Researcher: The target is a helix-turn-helix transcriptional regulator from Lactobacillales, possibly just one domain of it: MTINIERLDILIDERSSKAKVAKEIGIDRSTFYRKLKGQGRGFSIEEAQKIAESVPLSNQEAIEIFFGKKVAKTLLVKKVEEVG

The starting minibinder is: GALALRLKLAVAIQESTEAAEKEGDDSKAARRRLFHNVWKDVANVIDDFIENTPGLSERAKRRLRTLRNKIEKGKVSADVEPVLSAAERIVENN

In silico complex, binder last:
């Protein structure tokens, strides 16, 4: 399951800015832009927490962006469909 | 087995995030609790699997403990899928 980078990018621009978020979470702007483009390892757990505080994201938005919804149910349905 | 661990991790994440949604708290403290609780629950599932799985090699246990420690330090990717895949592969390569 992949982080919803597109939604995160939009919310950053609506509520703050990429430059401001990068500064607030303590990483250089070029590294932040690279991670937003999905390059390299992406955001660490620590960085994701700080981003959620900085934008800010609601709990629901942070869950949808970083964790997705119904991860366990989706996995179980796919397993049943593949077996069946 | 490997798939069982992957599923338990996915369930832990889903249950922890559902609990956070039900709280309805949008403070900065709530965001910190969200990330802390989800990833602590993941670490605990890994620890329980290590302790309770017969036939798990010492190499697989060491690799799972290393992954667990990185999770606790917040130094792994926040993307759930790489974490689930890493745990699954360690057990597959037992």
């Amino acid at each position: 399951m992949t982080i919803n980078i597109e939604r995160l990018d939009i919310l950053i621009d609506e509520r703050s800015s990429k430059a401001k978020v990068a500064k607030e979470i303590g990483i250089d702007r070029s590294t932040f832009y690279r991670k937003l483009k999905g390059q390299g390892r992406g955001f660490s757990i620590e960085e994701a927490q700080k981003i959620a505080e900085s934008v800010p994201l609601s709990n629901q938005e942070a869950i949808e962006i970083f964790f997705g919804k119904k991860v366990a149910k989706t996995l179980l349905v796919k397993k049943v469909e593949e077996v069946g | 087995g490997a798939l069982a661990l992957r599923l338990k991790l996915a369930v832990a994440i889903q249950e922890s995030t559902e609990a956070a949604e039900k709280e309805g708290d949008d403070s900065k403290a709530a965001r910190r609790r969200l990330f802390h609780n989800v990833w602590k629950d993941v670490a605990n599932v890994i620890d329980d699997f290590i302790e309770n799985t017969p036939g798990l090699s010492e190499r697989a246990k060491r690799r799972l403990r290393t992954l667990r420690n990185k999770i606790e330090k917040g130094k792994v990717s926040a993307d759930v899928e790489p974490v689930l895949s890493a745990a699954e592969r360690i057990v597959e390569n037992n």

Where do they meet?

Modeller: The binder's first two helices cover a hydrophobic patch around the target's Ile45, Ile63, Phe66 and Phe67. A binder loop, Gly74 to Asp79, runs along the target's Phe43 to Glu46 and reaches its N-terminus. All structures and outcomes here are computed, not measured, with each replacement judged by how convincing the predicted interface is.

Researcher: What happens to the binder with glycine in place of Ala30 and alanine in place of both Val38 and Val76?

Modeller: Predicted affinity is higher, and this becomes the incumbent. Ala38 still touches the target's Phe67. Ala76 gives up packing on target Ile45 but keeps its backbone hydrogen bond there, and binder Gly74 adds another. Smaller side chains may let the loop settle closer, though no single replacement can be credited.

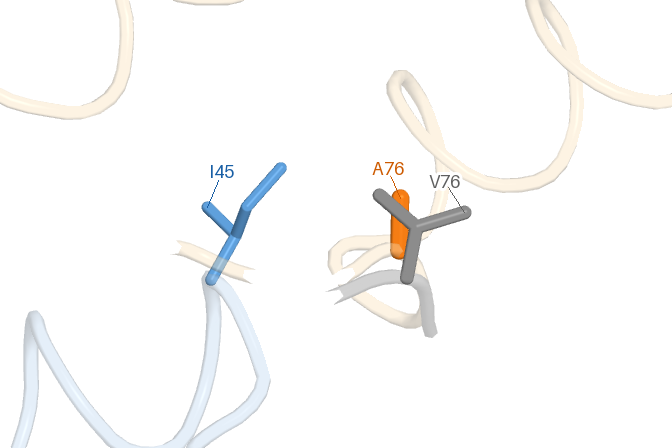
Alanine in place of Val76 beside target Ile45, with the old side chain gray, the new one orange and target residues blue. Each close-up shows one of several predicted models, with close polar atoms joined by dashes; only those that persist from model to model count as bonds in the text.

Researcher: Next, phenylalanine in place of Leu3, leucine in place of Lys75 and arginine in place of Leu84?

Modeller: It is predicted to bind far worse, with no reliable pose to inspect. Leucine cannot form Lys75's salt bridge to the target's Glu46, and arginine puts a charge near target Leu75. Either might contribute.

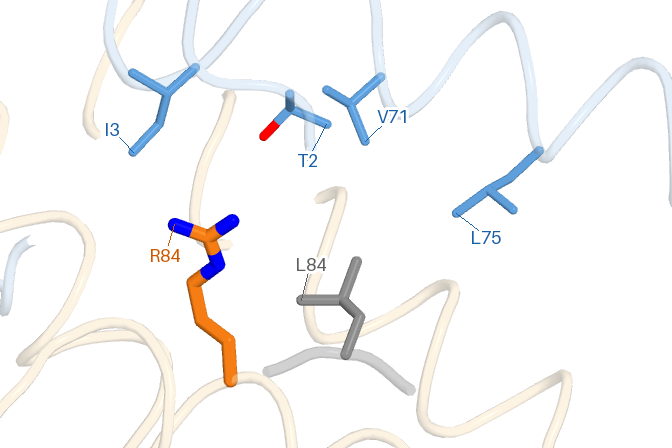
Arginine in place of Leu84, laid onto the earlier pose near target Val71 and Leu75.

Researcher: And alanine in place of Leu7, with methionine in place of Leu84?

Modeller: The pair is predicted to be neutral, so the incumbent stays. Leu7's packing on the target's Leu76 disappears, as does Leu84's glancing contact with target Leu75. Both look dispensable.

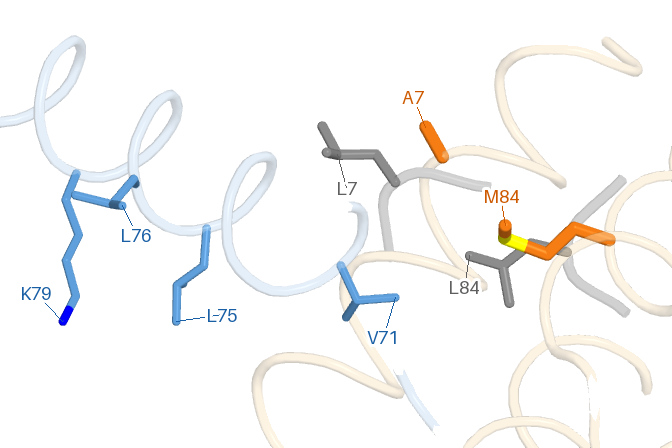
Alanine in place of Leu7 and methionine in place of Leu84, near target Leu75 and Leu76.

Researcher: Suppose alanine in place of Leu7 comes with threonine in place of Arg31.

Modeller: The modelled interface improves, and both carry forward. Threonine loses arginine's hydrogen bond to the backbone of target Leu57 but still rests on target Ala52 and Glu53. Ala7, now touching target Val80, was part of a neutral pair before, so position 31 is the likelier cause.

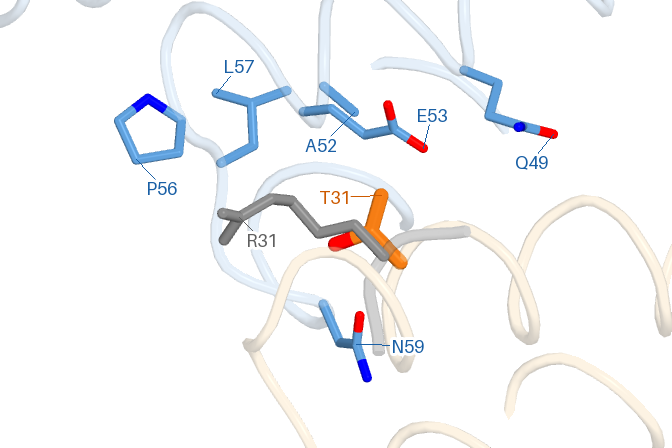
Threonine in place of Arg31 beside target Ala52, Glu53 and Leu57.

Researcher: What about glycine in place of Ala2 and leucine in place of Thr31?

Modeller: This variant is predicted to bind more tightly and becomes the incumbent. Position 2 has no lasting contact either way. Leucine meets the same target residues, and plausibly suits Ala52 and the aliphatic stem of Glu53 better than a polar group does. Binder Glu21 also gains a hydrogen bond to target Gln60.

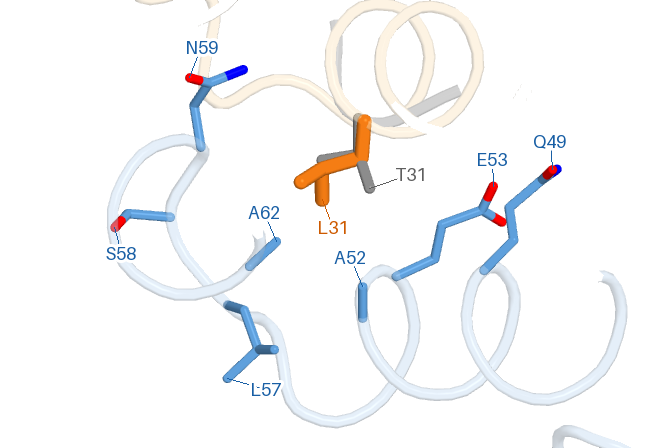
Leucine in place of Thr31 beside target Ala52 and Glu53.

Researcher: How about isoleucine in place of Ala38 and leucine in place of Asp79?

Modeller: Predicted affinity is lower. Ile38 touches the target's Phe67 just as alanine does. Asp79 hydrogen-bonds to the side chain and backbone of target Thr2, which leucine's side chain cannot do, and Leu79 lies against target Ile3, Gly40 and Arg41 instead. Losing that polar anchor may be the cost.

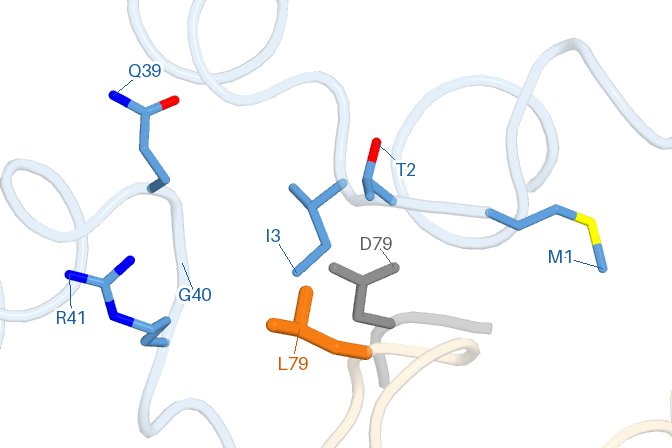
Leucine in place of Asp79 near target Thr2, Ile3 and Arg41.

Researcher: Take threonine in place of Gly24, proline in place of Ser77 and glutamate in place of Asp79.

Modeller: The modelled interface deteriorates sharply. Glutamate keeps the charge but loses both hydrogen bonds to target Thr2, perhaps because it is too long. Positions 24 and 77 only graze the target, but removing a glycine or adding a proline could distort their loops.

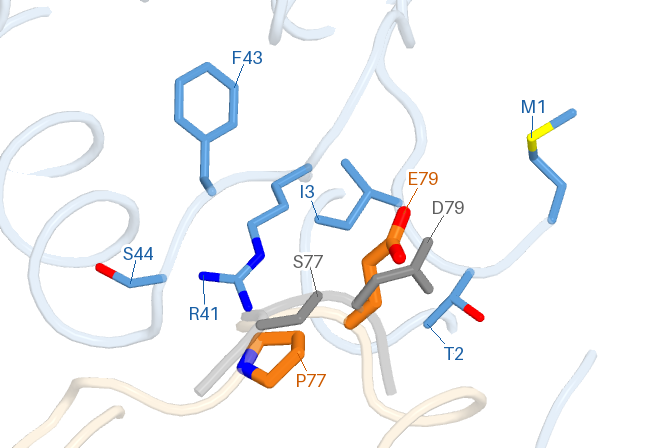
Glutamate in place of Asp79 and proline in place of Ser77, near target Thr2, Phe43 and Ser44.

Researcher: What of aspartate in place of Glu18 and proline in place of Val80?

Modeller: Predicted affinity is about the same, and neither is kept. Asp18 gains a salt bridge to the target's Lys70, while Pro80 contacts target Thr2 rather than Phe67. Gains and losses may cancel.

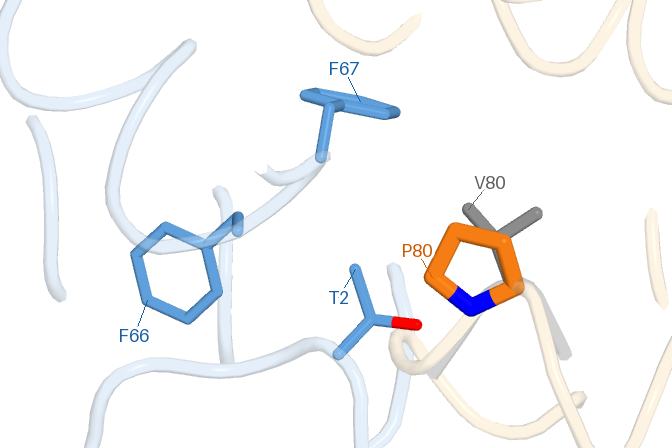
Proline in place of Val80 near target Thr2 and Phe67.

Researcher: And leucine in place of Ala20, with valine back in place of Ala76?

Modeller: That is predicted to be deleterious. Valine regains its packing on target Ile45, while Leu20 merely brushes target Asn59, and binder Glu21 loses its hold on target Gln60. Restoring that hydrophobic contact is not enough, though either replacement could be responsible.

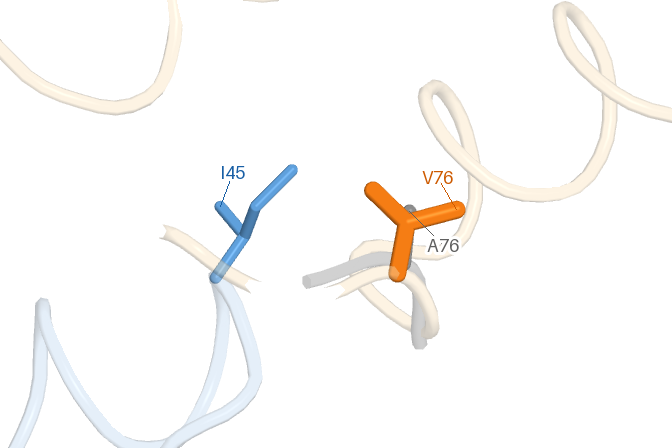
Valine in place of Ala76 beside target Ile45.

Researcher: What do histidine in place of Asp26 and threonine in place of Arg32 do?

Modeller: They are predicted to bind worse. Histidine preserves the hydrogen bond to the backbone of target Asn59. Threonine gives up arginine's packing on target Gln49 and reduces its salt bridge with target Glu53 to a hydrogen bond, so the missing positive charge is a plausible cause.

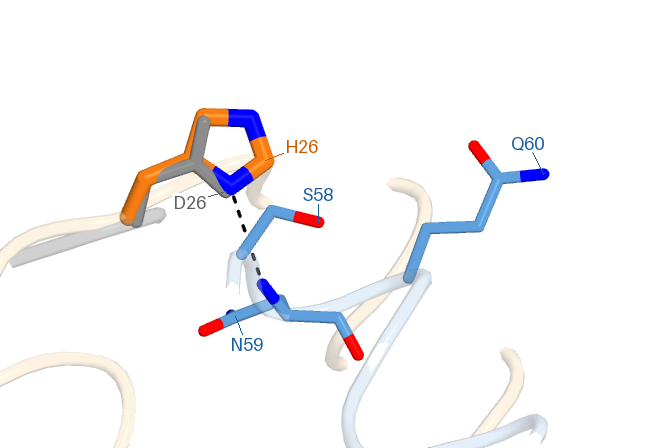
Histidine in place of Asp26 beside target Ser58 and Asn59.

Researcher: Consider valine in place of Ala7, glutamine in place of Glu18 and arginine in place of Lys73.

Modeller: The modelled interface is essentially unchanged, and the incumbent stands. Position 7 swaps target Lys79 for Lys78, Gln18 makes no stable contact, and Arg73 only skims target Glu46, as lysine does. These peripheral positions seem tolerant.

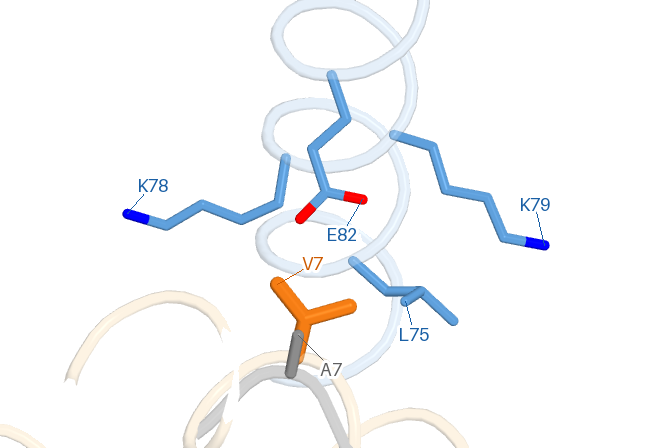
Valine in place of Ala7 near target Lys78 and Lys79.

Researcher: How about glutamate in place of Leu3, leucine in place of Ser16 and phenylalanine in place of Pro82?

Modeller: The variant is predicted to bind more weakly. Leu3 only grazes the target's Lys79 and Glu82, and none of the new residues holds a contact, so their own contacts explain little. Binder Asp79 loses packing on target Thr2 and Ile3, possibly an indirect effect of removing the nearby proline.

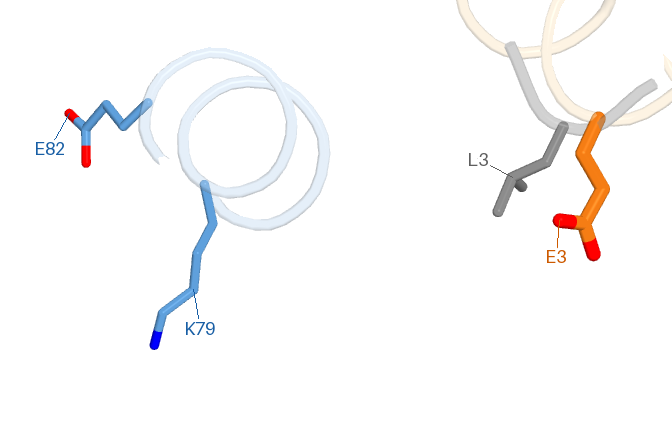
Glutamate in place of Leu3 near target Lys79 and Glu82.

Researcher: What if arginine returns in place of Leu31, and valine in place of Ala76?

Modeller: Predicted affinity is much lower, although arginine hydrogen-bonds to the backbone of target Ala52 and Leu57 and valine packs on target Ile45. The loss exceeds that of the earlier valine reversion, which had a different partner. That suggests position 31 favors a nonpolar side chain over a charged one.

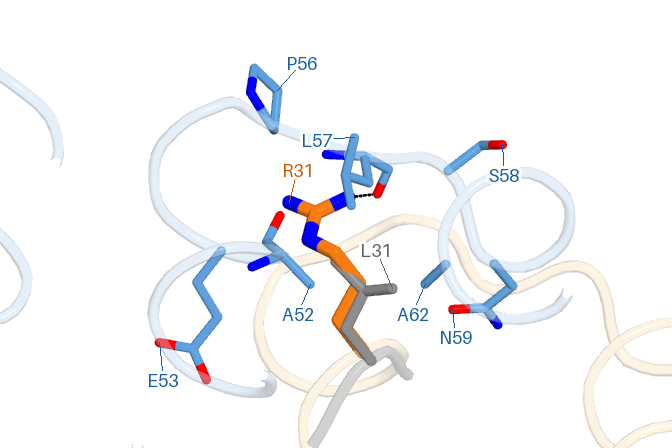
Arginine in place of Leu31 beside target Ala52, Glu53 and Leu57.

Researcher: Now threonine in place of Glu21, glutamate in place of Lys73 and valine in place of Asp79?

Modeller: The modelled interface deteriorates. Thr21 loses the hydrogen bond to target Gln60, and Val79 loses those to target Thr2. Glu73 puts a negative charge near target Glu46, whose salt bridge with binder Lys75 disappears. Any of these polar losses could matter.

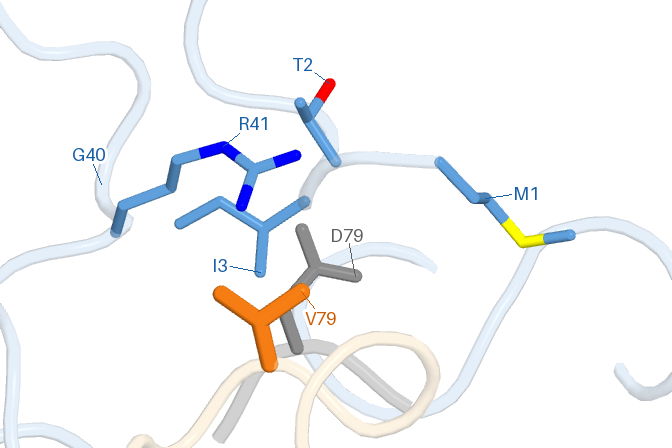
Valine in place of Asp79 near target Thr2 and Ile3.

Researcher: And valine in place of Ala78, with leucine in place of Asp79?

Modeller: This is predicted to bind worse. Val78 keeps the backbone bond to target Phe43 and extends its packing from target Ile45 to Phe43, Ala48 and Phe66. Leu79 again lacks the bonds to target Thr2, which may mask any benefit from valine.

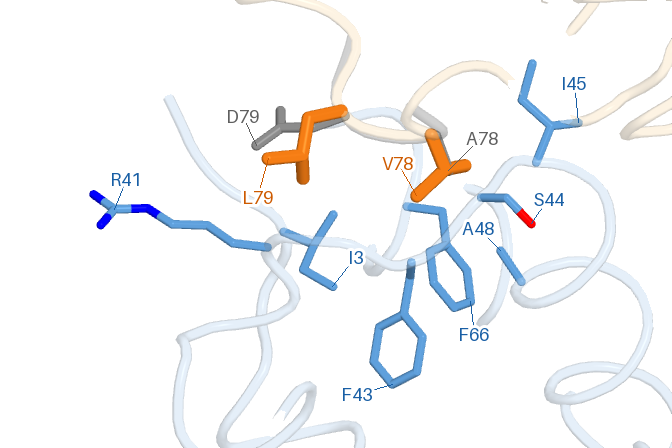
Valine in place of Ala78 and leucine in place of Asp79, near target Ile3, Phe43, Ile45 and Phe66.

Researcher: What about aspartate in place of Glu21 and asparagine in place of Phe35?

Modeller: Predicted affinity is lower. Phe35 nestles among the target's Ala48, Gln49, Ala52, Phe66 and Phe67. Asparagine reaches only Gln49, and its hydrogen bond there probably cannot compensate for vacating a hydrophobic pocket. The shorter Asp21 also loses target Gln60.

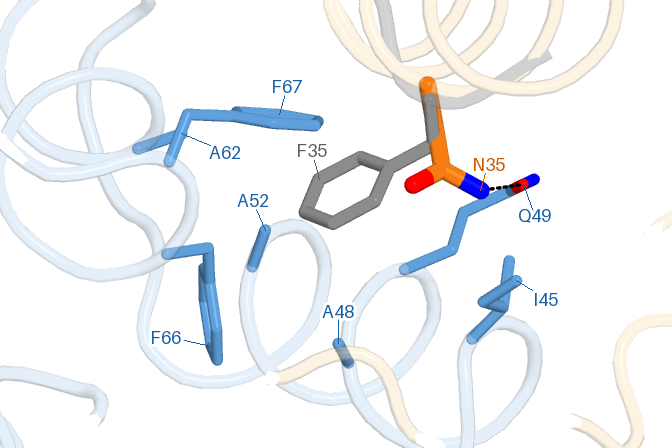
Asparagine in place of Phe35 among target Gln49, Ala52, Phe66 and Phe67.

Researcher: How do tryptophan in place of Phe35, isoleucine in place of Ala38 and glutamine in place of Asp79 fare?

Modeller: Together they are predicted to be deleterious. Tryptophan keeps the pocket contacts, adds target Ile45 and Ala62, and hydrogen-bonds to Ile45's backbone. Ile38 stays on target Phe67, while Gln79 trades target Thr2 for the backbone of Gln39. Crowding is possible, but with Asp79 gone too, tryptophan cannot be judged alone.

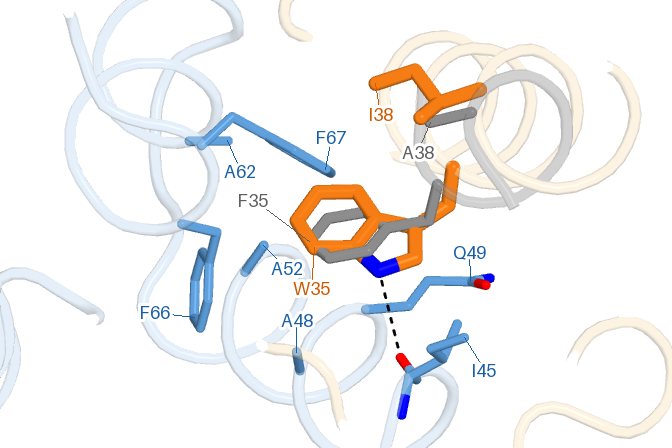
Tryptophan in place of Phe35 and isoleucine in place of Ala38, near target Ile45, Phe66 and Phe67.

Researcher: Suppose histidine in place of Asp26 is paired with serine in place of Arg32.

Modeller: It is predicted to bind more weakly. Serine hydrogen-bonds to target Gln49, but the salt bridge to target Glu53 is gone. Histidine still holds the backbone of target Asn59. Both variants that lose Arg32 also carry histidine, so the effects remain entangled.

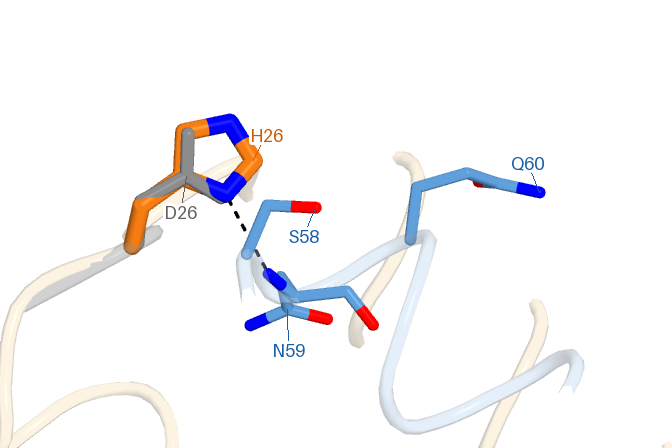
Histidine in place of Asp26 near target Ser58, Asn59 and Gln60.

Researcher: And tyrosine in place of Phe35, with isoleucine in place of Gly74?

Modeller: Predicted affinity is far lower, and no dependable pose emerges. Tyrosine could bury a hydroxyl in the hydrophobic pocket, while isoleucine could disturb the loop where Gly74 forms backbone bonds with target Ile45 and Glu46. Both explanations are conjecture.

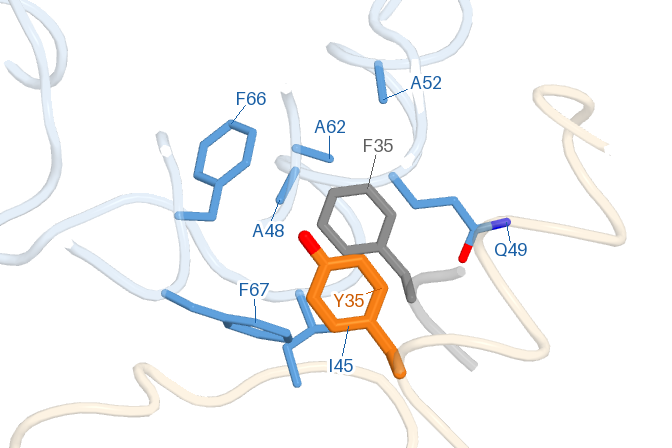
Tyrosine in place of Phe35 among target Ala48, Ala52, Phe66 and Phe67.

Researcher: Which design is best overall?

Modeller: The incumbent carrying Gly2, Ala7, Gly30, Leu31, Ala38 and Ala76. It is predicted to bind far better than the start, with a confidently modelled interface: GGLALRAKLAVAIQESTEAAEKEGDDSKAGLRRLFHNAWKDVANVIDDFIENTPGLSERAKRRLRTLRNKIEKGKASADVEPVLSAAERIVENN

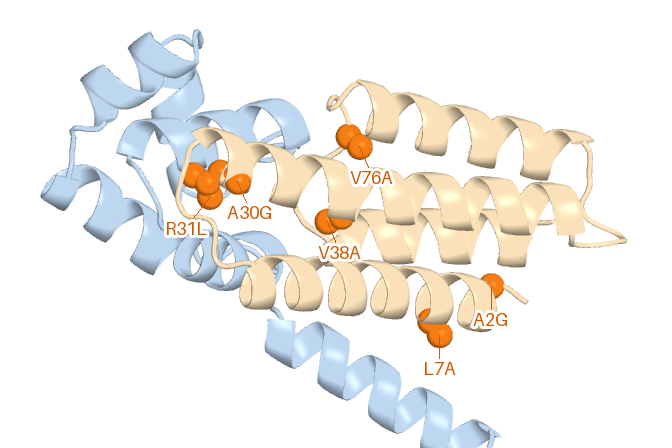
The final complex, with the target pale blue, the binder pale orange and side chains that differ from the start as orange spheres.

Researcher: So what does this target want from a binder?

Modeller: The predictions favor a hydrophobic core over the target's Ile45, Ala52, Ile63, Phe66 and Phe67, supplied by binder Leu31, Leu34, Phe35 and Trp39, with a small alanine at 38. They favor a loop that pairs with the backbone of target Phe43, Ile45 and Glu46, keeping glycine at binder position 74 and alanine at 76.

Around that core, the preferred designs keep specific polar links from binder to target: Asp79 to Thr2, Lys75 to Glu46, Arg32 to Glu53, Glu21 to Gln60 and Asp26 to Asn59. Every variant lacking Asp79 is predicted to bind worse, though each carries other replacements too.

The predictions argue against arginine at binder position 31, polar groups at 35, extra bulk at 74 or 76, and trading those polar links for more packing.